Target sequence: MVEPSDELASFSVVELASQELAGEALLWAIDTHNRTAHIGISLRPSFRGRGLGADVLDTLCAYAFTVRGLHRLQVDTLADNASMLAAAERVGFVREGTLRSAAWVYGGRVDEVVLGLLAQEWTPRQHLGAGSAGHDAARR

Starting binder sequence: MNPPFLLSKKRRILLVPFSKMSKKEAEELVKEIKEVLKEQGLSDDKAKIEEFPSKDGSTYYKFKIK

Predicted starting complex, target first:
Amino acid sequence: MVEPSDELASFSVVELASQELAGEALLWAIDTHNRTAHIGISLRPSFRGRGLGADVLDTLCAYAFTVRGLHRLQVDTLADNASMLAAAERVGFVREGTLRSAAWVYGGRVDEVVLGLLAQEWTPRQHLGAGSAGHDAARR
Amino acid sequence: MNPPFLLSKKRRILLVPFSKMSKKEAEELVKEIKEVLKEQGLSDDKAKIEEFPSKDGSTYYKFKIK
Repeated sequence: MVEPSDELASFSVVELASQELAGEALLWAIDTHNRTAHIGISLRPSFRGRGLGADVLDTLCAYAFTVRGLHRLQVDTLADNASMLAAAERVGFVREGTLRSAAWVYGGRVDEVVLGLLAQEWTPRQHLGAGSAGHDAARR
Repeated sequence: MNPPFLLSKKRRILLVPFSKMSKKEAEELVKEIKEVLKEQGLSDDKAKIEEFPSKDGSTYYKFKIK
């Protein structure tokens, strides 16, 4: 089924304990032919620095890879966004490149970092019941 | 097709679809979210749906936290 009007899957991020809106998250530029998408996350300032970004990324990866059947996910972030870089790498995203001077922020030029994650690199279970050979998994 | 709501592994966050839904889809979503909130020992009185008019005369719905 072709879903051109469904190029976007958008979510409100709700923190359960407070039941407050923590931000937004989305899969965008969903390409059903290549089975790829980009992830965007925007947390409100009071919800940053708590590890929630990594939780959101992990949750979207599970959805994208297991429900939507995507092959590759991409995160693009400013090179000085240390918390997003750390969150992406913690989930298993691999830095693929730096786009030099790709962004204009507050009157200055900033590099962008491209990170990617492939479906076979993301494994929600460390061992898959009987018959799994997870002992030889590559280092993270 | 509307994405489902998603509960994080650590159960600290819920990702709730922000897409337009039919009334049936929205009611089903709210019911499922309320079940998750109850299982977590949380109040479910902030989980609501809102009705919106569409430009083509139809009605769509979205989930809202108060």

The target was an acetyltransferase (GNAT) domain-containing protein from Streptomycetaceae, and the binder was a 66-residue minibinder. The site combined a target strand, from Ser10 onward, with a neighboring helix bearing Asp55, Val56, Thr59, Leu60 and Tyr63. The binder's first strand paired with the target strand through backbone hydrogen bonds, while its N-terminal loop lay along the helix. Other parts of the binder met target Leu16 and Gln19.

All structures were computed rather than measured, so every binding effect is a prediction.

## Round 1

Val16Ser changed a residue in the binder's first strand that shared a backbone hydrogen bond with target Ser12. Predicted affinity went down relative to the starting design, which remained the running best. The hydrogen bond survived, but binder Leu15 lost contact with target Val56. Serine favors strands less than valine does and may have loosened this segment.

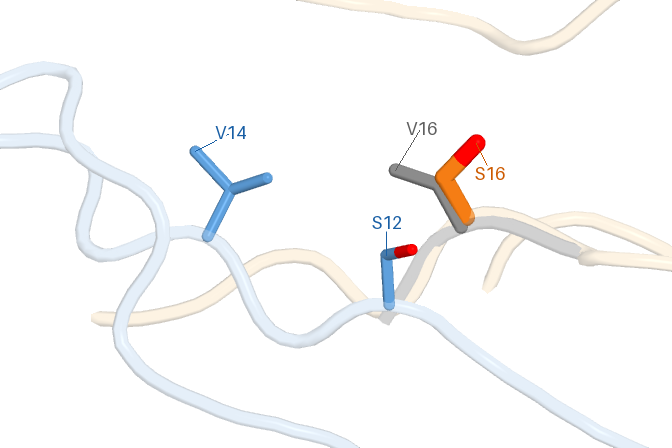
Val16Ser near target Ser12 and Val14, with the old side chain in gray, the new one in orange and target residues in blue. Here and below, any dashes link polar atoms that lie close in one sampled model; the text goes by what most predictions agree on, which may be fewer bonds.

## Round 2

Val16Ile/Ile65Asn altered the same strand position together with binder Ile65, which rested against target Val14 and Gln19 from the third strand. Modeled binding was reduced, and the pair was dropped. Ile16 kept the backbone pairing, while Asn65 hydrogen-bonded to the backbone of target Gln19 but left Val14. Binder Phe18 also lost target Phe11. Poorer nonpolar packing may have been responsible, although neither substitution was tested alone.

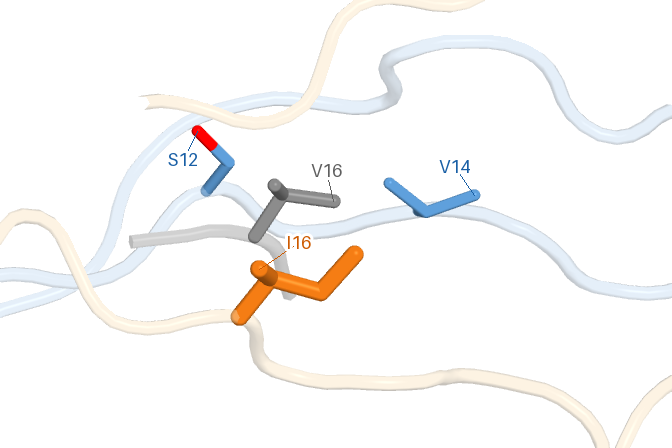
Val16Ile beside target Ser12 and Val14.

## Round 3

Ser8Met replaced a binder loop residue that only grazed target Asp55 and Thr59. The prediction flagged a large affinity loss. The binder shifted on the target, Met8 made only faint contact with target Thr59 and Ala62, and binder Leu6 came away from target Phe11, Thr59 and Tyr63. The longer side chain probably displaced the loop without offering comparable packing in return.

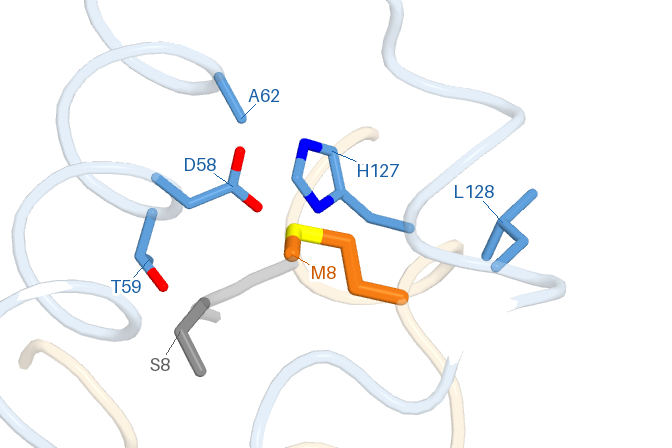
Ser8Met near target Asp58, Thr59 and Ala62, with the old binder laid onto the new pose.

## Round 4

Leu6Met/Leu37Gln changed the loop leucine lying against target Phe11, Thr59 and Tyr63, and a leucine in the binder's helix that just reached target Leu16 and Gln19. The computed effect on binding was negative. Met6 kept the same partners, whereas Gln37 retained only a slight contact with target Gln19. A polar side chain may have suited the surroundings of target Leu16 poorly, but this round could not separate the two substitutions.

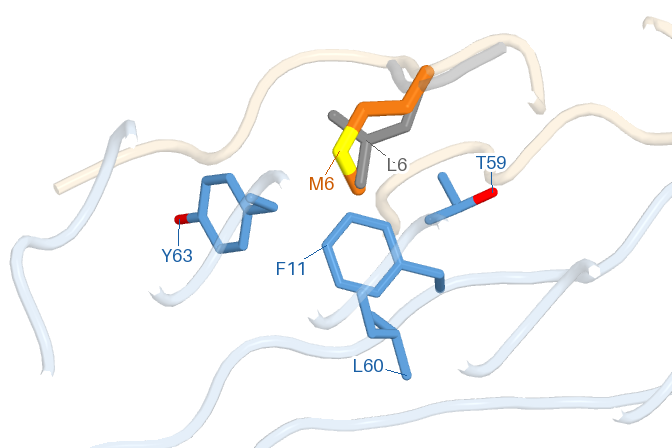
Leu6Met among target Phe11, Thr59, Leu60 and Tyr63.

## Round 5

Leu42Thr replaced a binder loop residue that leaned on target Leu16. Predicted affinity for the target was reduced. Thr42 left that leucine and formed a hydrogen bond with target Gln19, while binder Gln40 came into contact with target Leu16. These polar side chains apparently did not make up for the lost packing between two leucines.

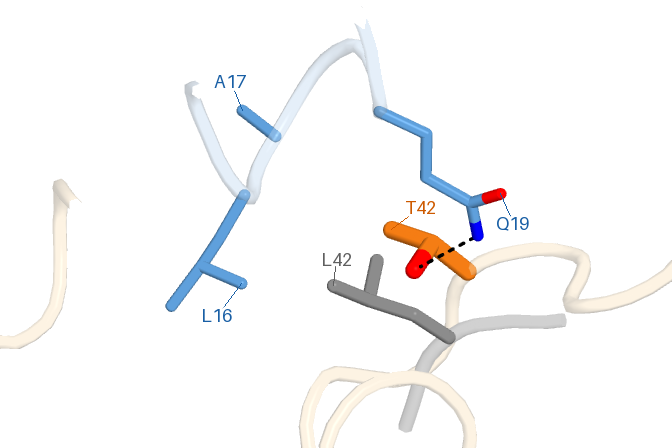
Leu42Thr near target Leu16, Ala17 and Gln19.

## Round 6

In Pro17Ser/Ile65Asn, the original strand proline had brushed target Ser10 and Phe11, and the isoleucine had touched target Val14 and Gln19. The variant was predicted to be a much weaker binder than the running best. Ser17 settled against target Phe11, which binder Phe18 lost, and Asn65 again gave up target Val14 while bonding to the Gln19 backbone. The steeper fall than in round 2 suggested that proline's rigidity mattered, though its contribution was not isolated.

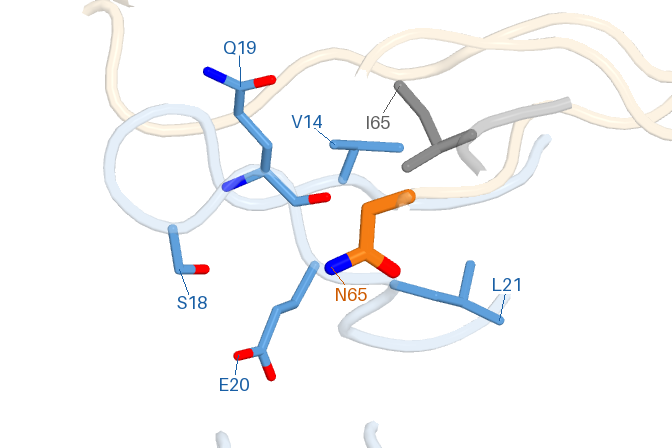
Ile65Asn near target Val14, Gln19 and Leu21.

## Round 7

Ile13Arg placed a charge at a binder strand position that had contacted target Val13, Asp55 and Val56. Computed affinity went down. Arg13 formed salt bridges with target Glu15 and Asp55 but lost both valines. Binder Arg12, meanwhile, lost its own bridge to Asp55 and its hydrogen bonds to the backbone of target Arg50 and Gly51. The new arginine seemed to compete with its neighbor while sacrificing hydrophobic contact.

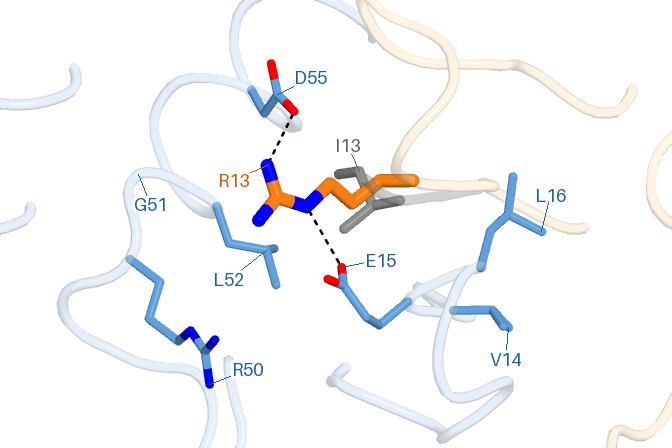
Ile13Arg with target Glu15, Arg50, Gly51, Leu52 and Asp55.

## Round 8

Lys9Gly/Leu42Lys changed two binder loop residues, one salt-bridged to target Asp58 and the other resting on target Leu16. Binding in the model was sharply reduced. The pose moved, Gly9 only skimmed target Thr59, and Lys42 turned to target Ala17 and Gln19, hydrogen-bonding to the Ala17 backbone. The missing salt bridge, a more flexible loop and the lost leucine packing could each have contributed.

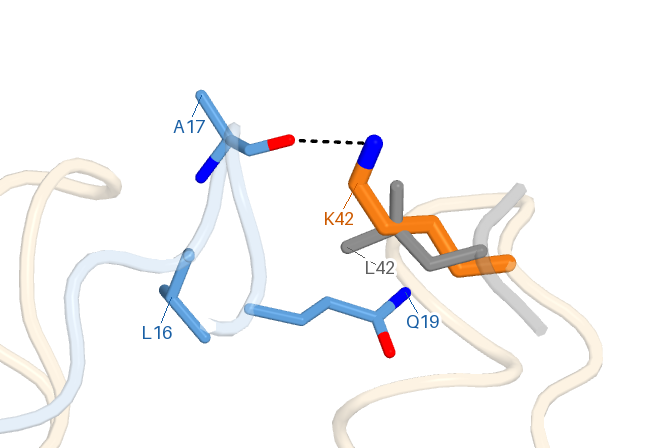
Leu42Lys beside target Leu16, Ala17 and Gln19.

## Round 9

Ser8Val/Lys10Asn replaced the loop serine near target Asp55 and Thr59, and a lysine close to the like charge of target Arg90. The pair was flagged for a predicted loss of affinity. Val8 met target Thr59 and Tyr63, and Asn10 hydrogen-bonded to target Asp55, but the binder shifted and its Leu6 lost its packing. The resemblance to round 3 suggested that position 8 accommodated added bulk poorly, although Asn10 may have played a part.

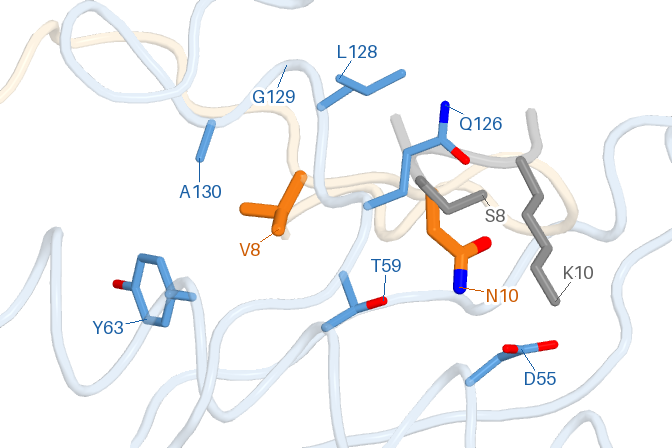
Ser8Val/Lys10Asn near target Asp55, Thr59 and Tyr63, with the old binder laid onto the new pose.

## Round 10

Leu15Phe enlarged a binder strand residue seated among target Phe11, Val13, Val56, Thr59 and Leu60. The predicted effect on binding was negative, so the starting design was still the running best. Phe15 kept all those partners and added target Ala25, and binder Lys10 gained a salt bridge to target Asp55. The contacts did not explain the decline, though the ring may have crowded the pocket.

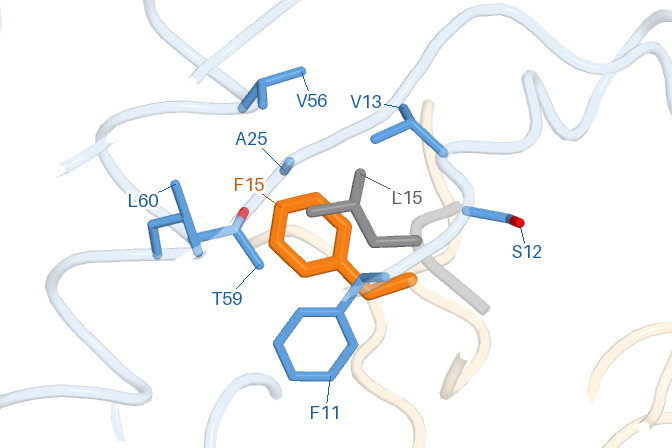
Leu15Phe among target Phe11, Val13, Ala25, Val56, Thr59 and Leu60.

## Round 11

Ile13Leu/Phe18Glu altered both ends of the binder's pairing segment. Ile13 had touched target Val13, Asp55 and Val56, while Phe18 had lain against target Ser10 and Phe11, with a backbone hydrogen bond to Ser10. Predicted affinity improved, and the variant became the running best.

Leu13 reached target Glu15 and Leu52 while keeping Val13 and Asp55. Glu18 preserved the phenylalanine's contacts and added hydrogen bonds to the side chain and backbone of target Ser12, despite lying near the like charge of target Glu24. The new bonds, the reshaped nonpolar packing or both could have produced the gain.

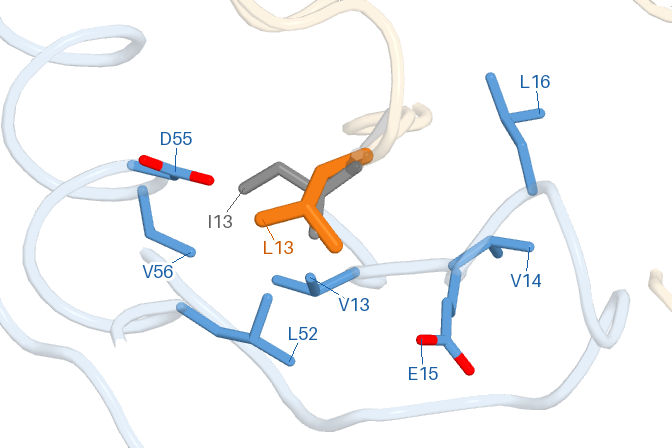
Ile13Leu with target Val13, Glu15, Leu52, Asp55 and Val56.

## Round 12

Leu37Phe, made on the new running best, changed the binder helix residue that scarcely reached target Leu16 and Gln19. The variant was predicted to be a stronger binder and was carried forward. Phe37 and neighboring Val36 both packed against target Leu16, while binder Leu42 gained target Gln19 and binder Ile65 gained target Leu21. The larger nonpolar side chain probably filled a gap and helped the surrounding residues close in.

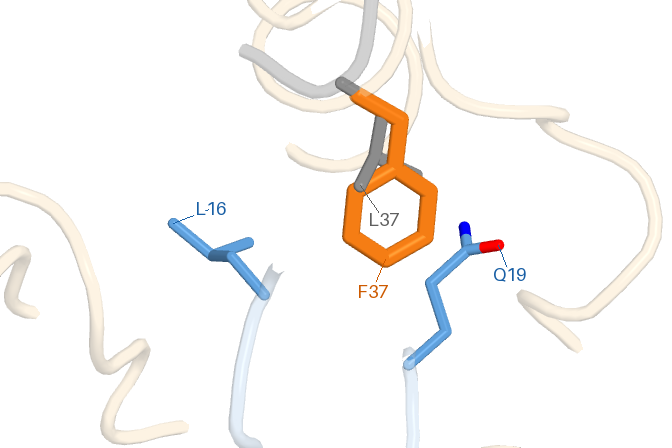
Leu37Phe beside target Leu16 and Gln19.

## Round 13

Arg12Asn shortened a binder loop residue. On the target, the arginine had paired with the Leu16 backbone, hydrogen-bonded to the backbones of Arg50 and Gly51, touched Leu52 and formed a salt bridge with Asp55. Predicted affinity stayed about flat, and the substitution was not kept. Asn12 preserved the backbone pairing and hydrogen-bonded to target Asp55, against which binder Lys10 now also packed. These contacts may have offset those lost.

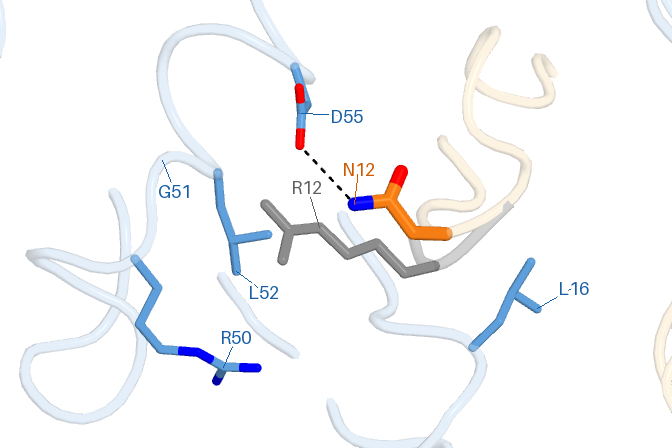
Arg12Asn with target Leu16, Arg50, Gly51, Leu52 and Asp55.

## Round 14

Arg12Asn/Lys64Gly again replaced the arginine bridged to target Asp55, along with a lysine in the binder's third strand that had no lasting target contact. Modeled binding was essentially unchanged, and the running best stood. Asn12 behaved as before, and Gly64 did not engage the target, suggesting that the side chain at position 64 contributed little.

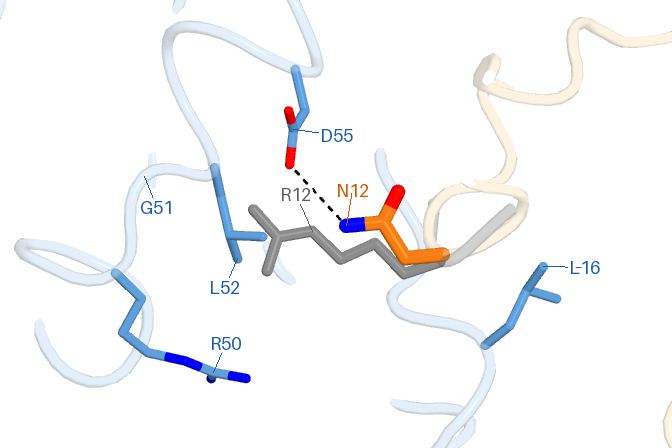
Arg12Asn in the double variant, near target Leu16, Leu52 and Asp55.

## Round 15

Phe37Tyr added a hydroxyl group to the binder ring resting on target Leu16. The calculation flagged a large loss of predicted affinity. Tyr37 still touched that leucine, hydrogen-bonded to its backbone and reached target Gln19, but binder Leu42 and Ile65 both lost Gln19. The cost of removing water from the hydroxyl and rearranging its neighbors probably exceeded the value of the new bond.

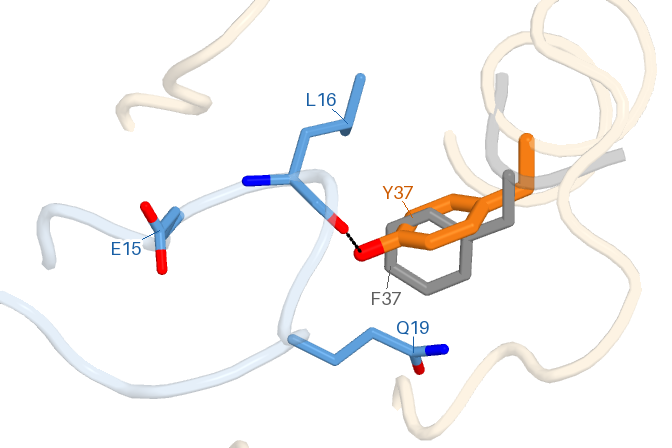
Phe37Tyr near target Glu15, Leu16 and Gln19.

## Round 16

Phe37Val exchanged the same ring on target Leu16 for a small branched side chain. The computed effect on binding was negative, and Phe37 was retained. Val37 touched target Gln19 instead of Leu16, binder Leu42 lost Gln19, and binder Lys10 lost the salt bridge to target Asp55 that it made in the running best. Valine was probably too short to fill the space beside the target leucine.

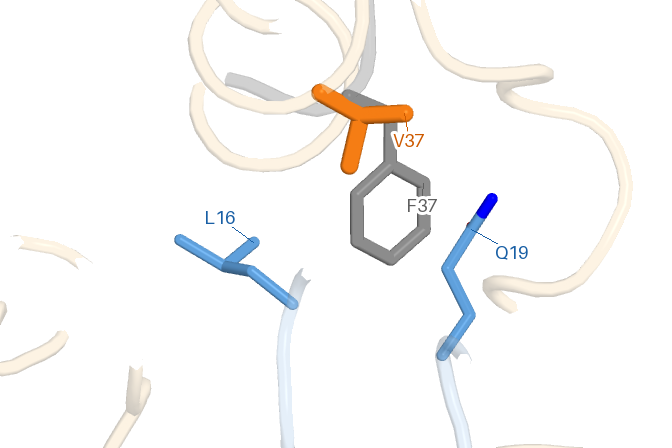
Phe37Val beside target Leu16 and Gln19.

## Round 17

Leu6Met, this time alone, replaced the binder loop residue lying against target Phe11, Thr59 and Tyr63. Predicted affinity was about unchanged, and leucine stayed. Met6 kept the same partners, although binder Lys10 lost its bridge to target Asp55. Methionine appeared to be an adequate nonpolar replacement, which pointed to Leu37Gln as the likelier cause of the decline in round 4, albeit in a different background.

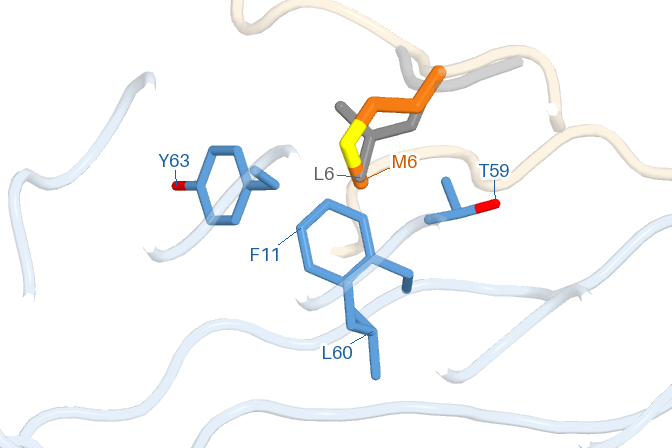
Leu6Met against target Phe11, Thr59, Leu60 and Tyr63.

## Round 18

Leu6His/Arg12Asn changed the leucine on that same target patch and the arginine bonded to target Arg50, Gly51 and Asp55. In predicted binding, the variant differed little from the running best, and it was not adopted. His6 kept target Phe11 and Tyr63 but lost Thr59, Asn12 again bonded to target Asp55, and binder Leu13 lost target Val13 and Glu15. Contact with the two aromatic rings may have been enough to hold the loop.

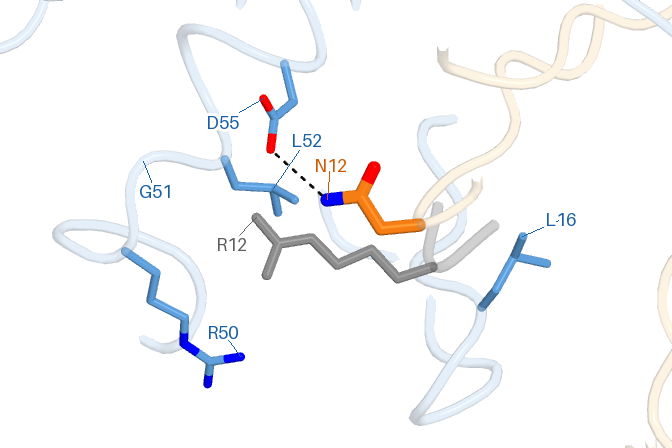
Arg12Asn near target Leu16, Arg50, Gly51 and Asp55.

## Final design and preferences of the site

The best design overall came from round 12 and carried Ile13Leu/Phe18Glu/Leu37Phe. It was predicted to bind far better than the starting design, and its interface was modeled with confidence.

Final binder sequence: MNPPFLLSKKRRLLLVPESKMSKKEAEELVKEIKEVFKEQGLSDDKAKIEEFPSKDGSTYYKFKIK

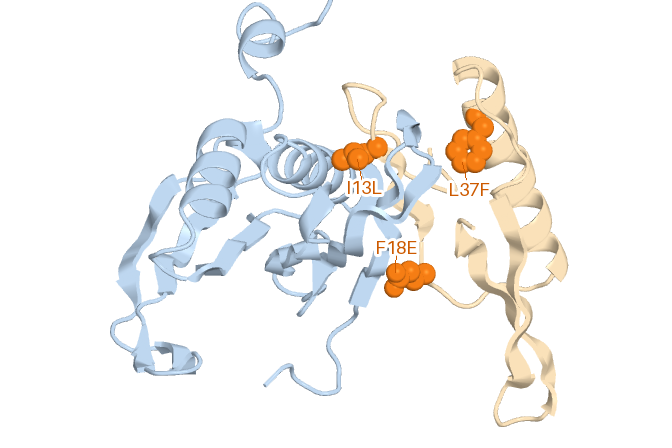
The whole final complex, with the target in pale blue, the binder in pale orange and the side chains that differ from the start as orange spheres.

The predictions favored a binder whose positions 12, 14, 16 and 18 paired through the backbone with target Leu16, Val14, Ser12 and Ser10. Along that segment, they preferred valine to serine at 16 and leucine to phenylalanine at 15, in the pocket between the target's strand and helix, and probably favored keeping Pro17. Nonpolar Leu13 and hydrogen-bonding Glu18 were favored as a pair. Around target Leu16 and Gln19, the models called for hydrophobic packing from binder Phe37, Leu42 and probably Ile65, with a large, wholly nonpolar ring doing best at 37.

In the N-terminal loop, the predictions favored a small residue at binder position 8 and a side chain at 6 able to reach target Phe11 and Tyr63. Positions 6, 12 and 64 tolerated the replacements tried in the later rounds. The changes to avoid were added bulk at 8 or 15, arginine at 13, a hydroxyl-bearing ring or a short side chain at 37, and polar replacements at 42 and probably 65. At this site, a new hydrogen bond or salt bridge generally did not raise predicted affinity when it came at the expense of nonpolar packing.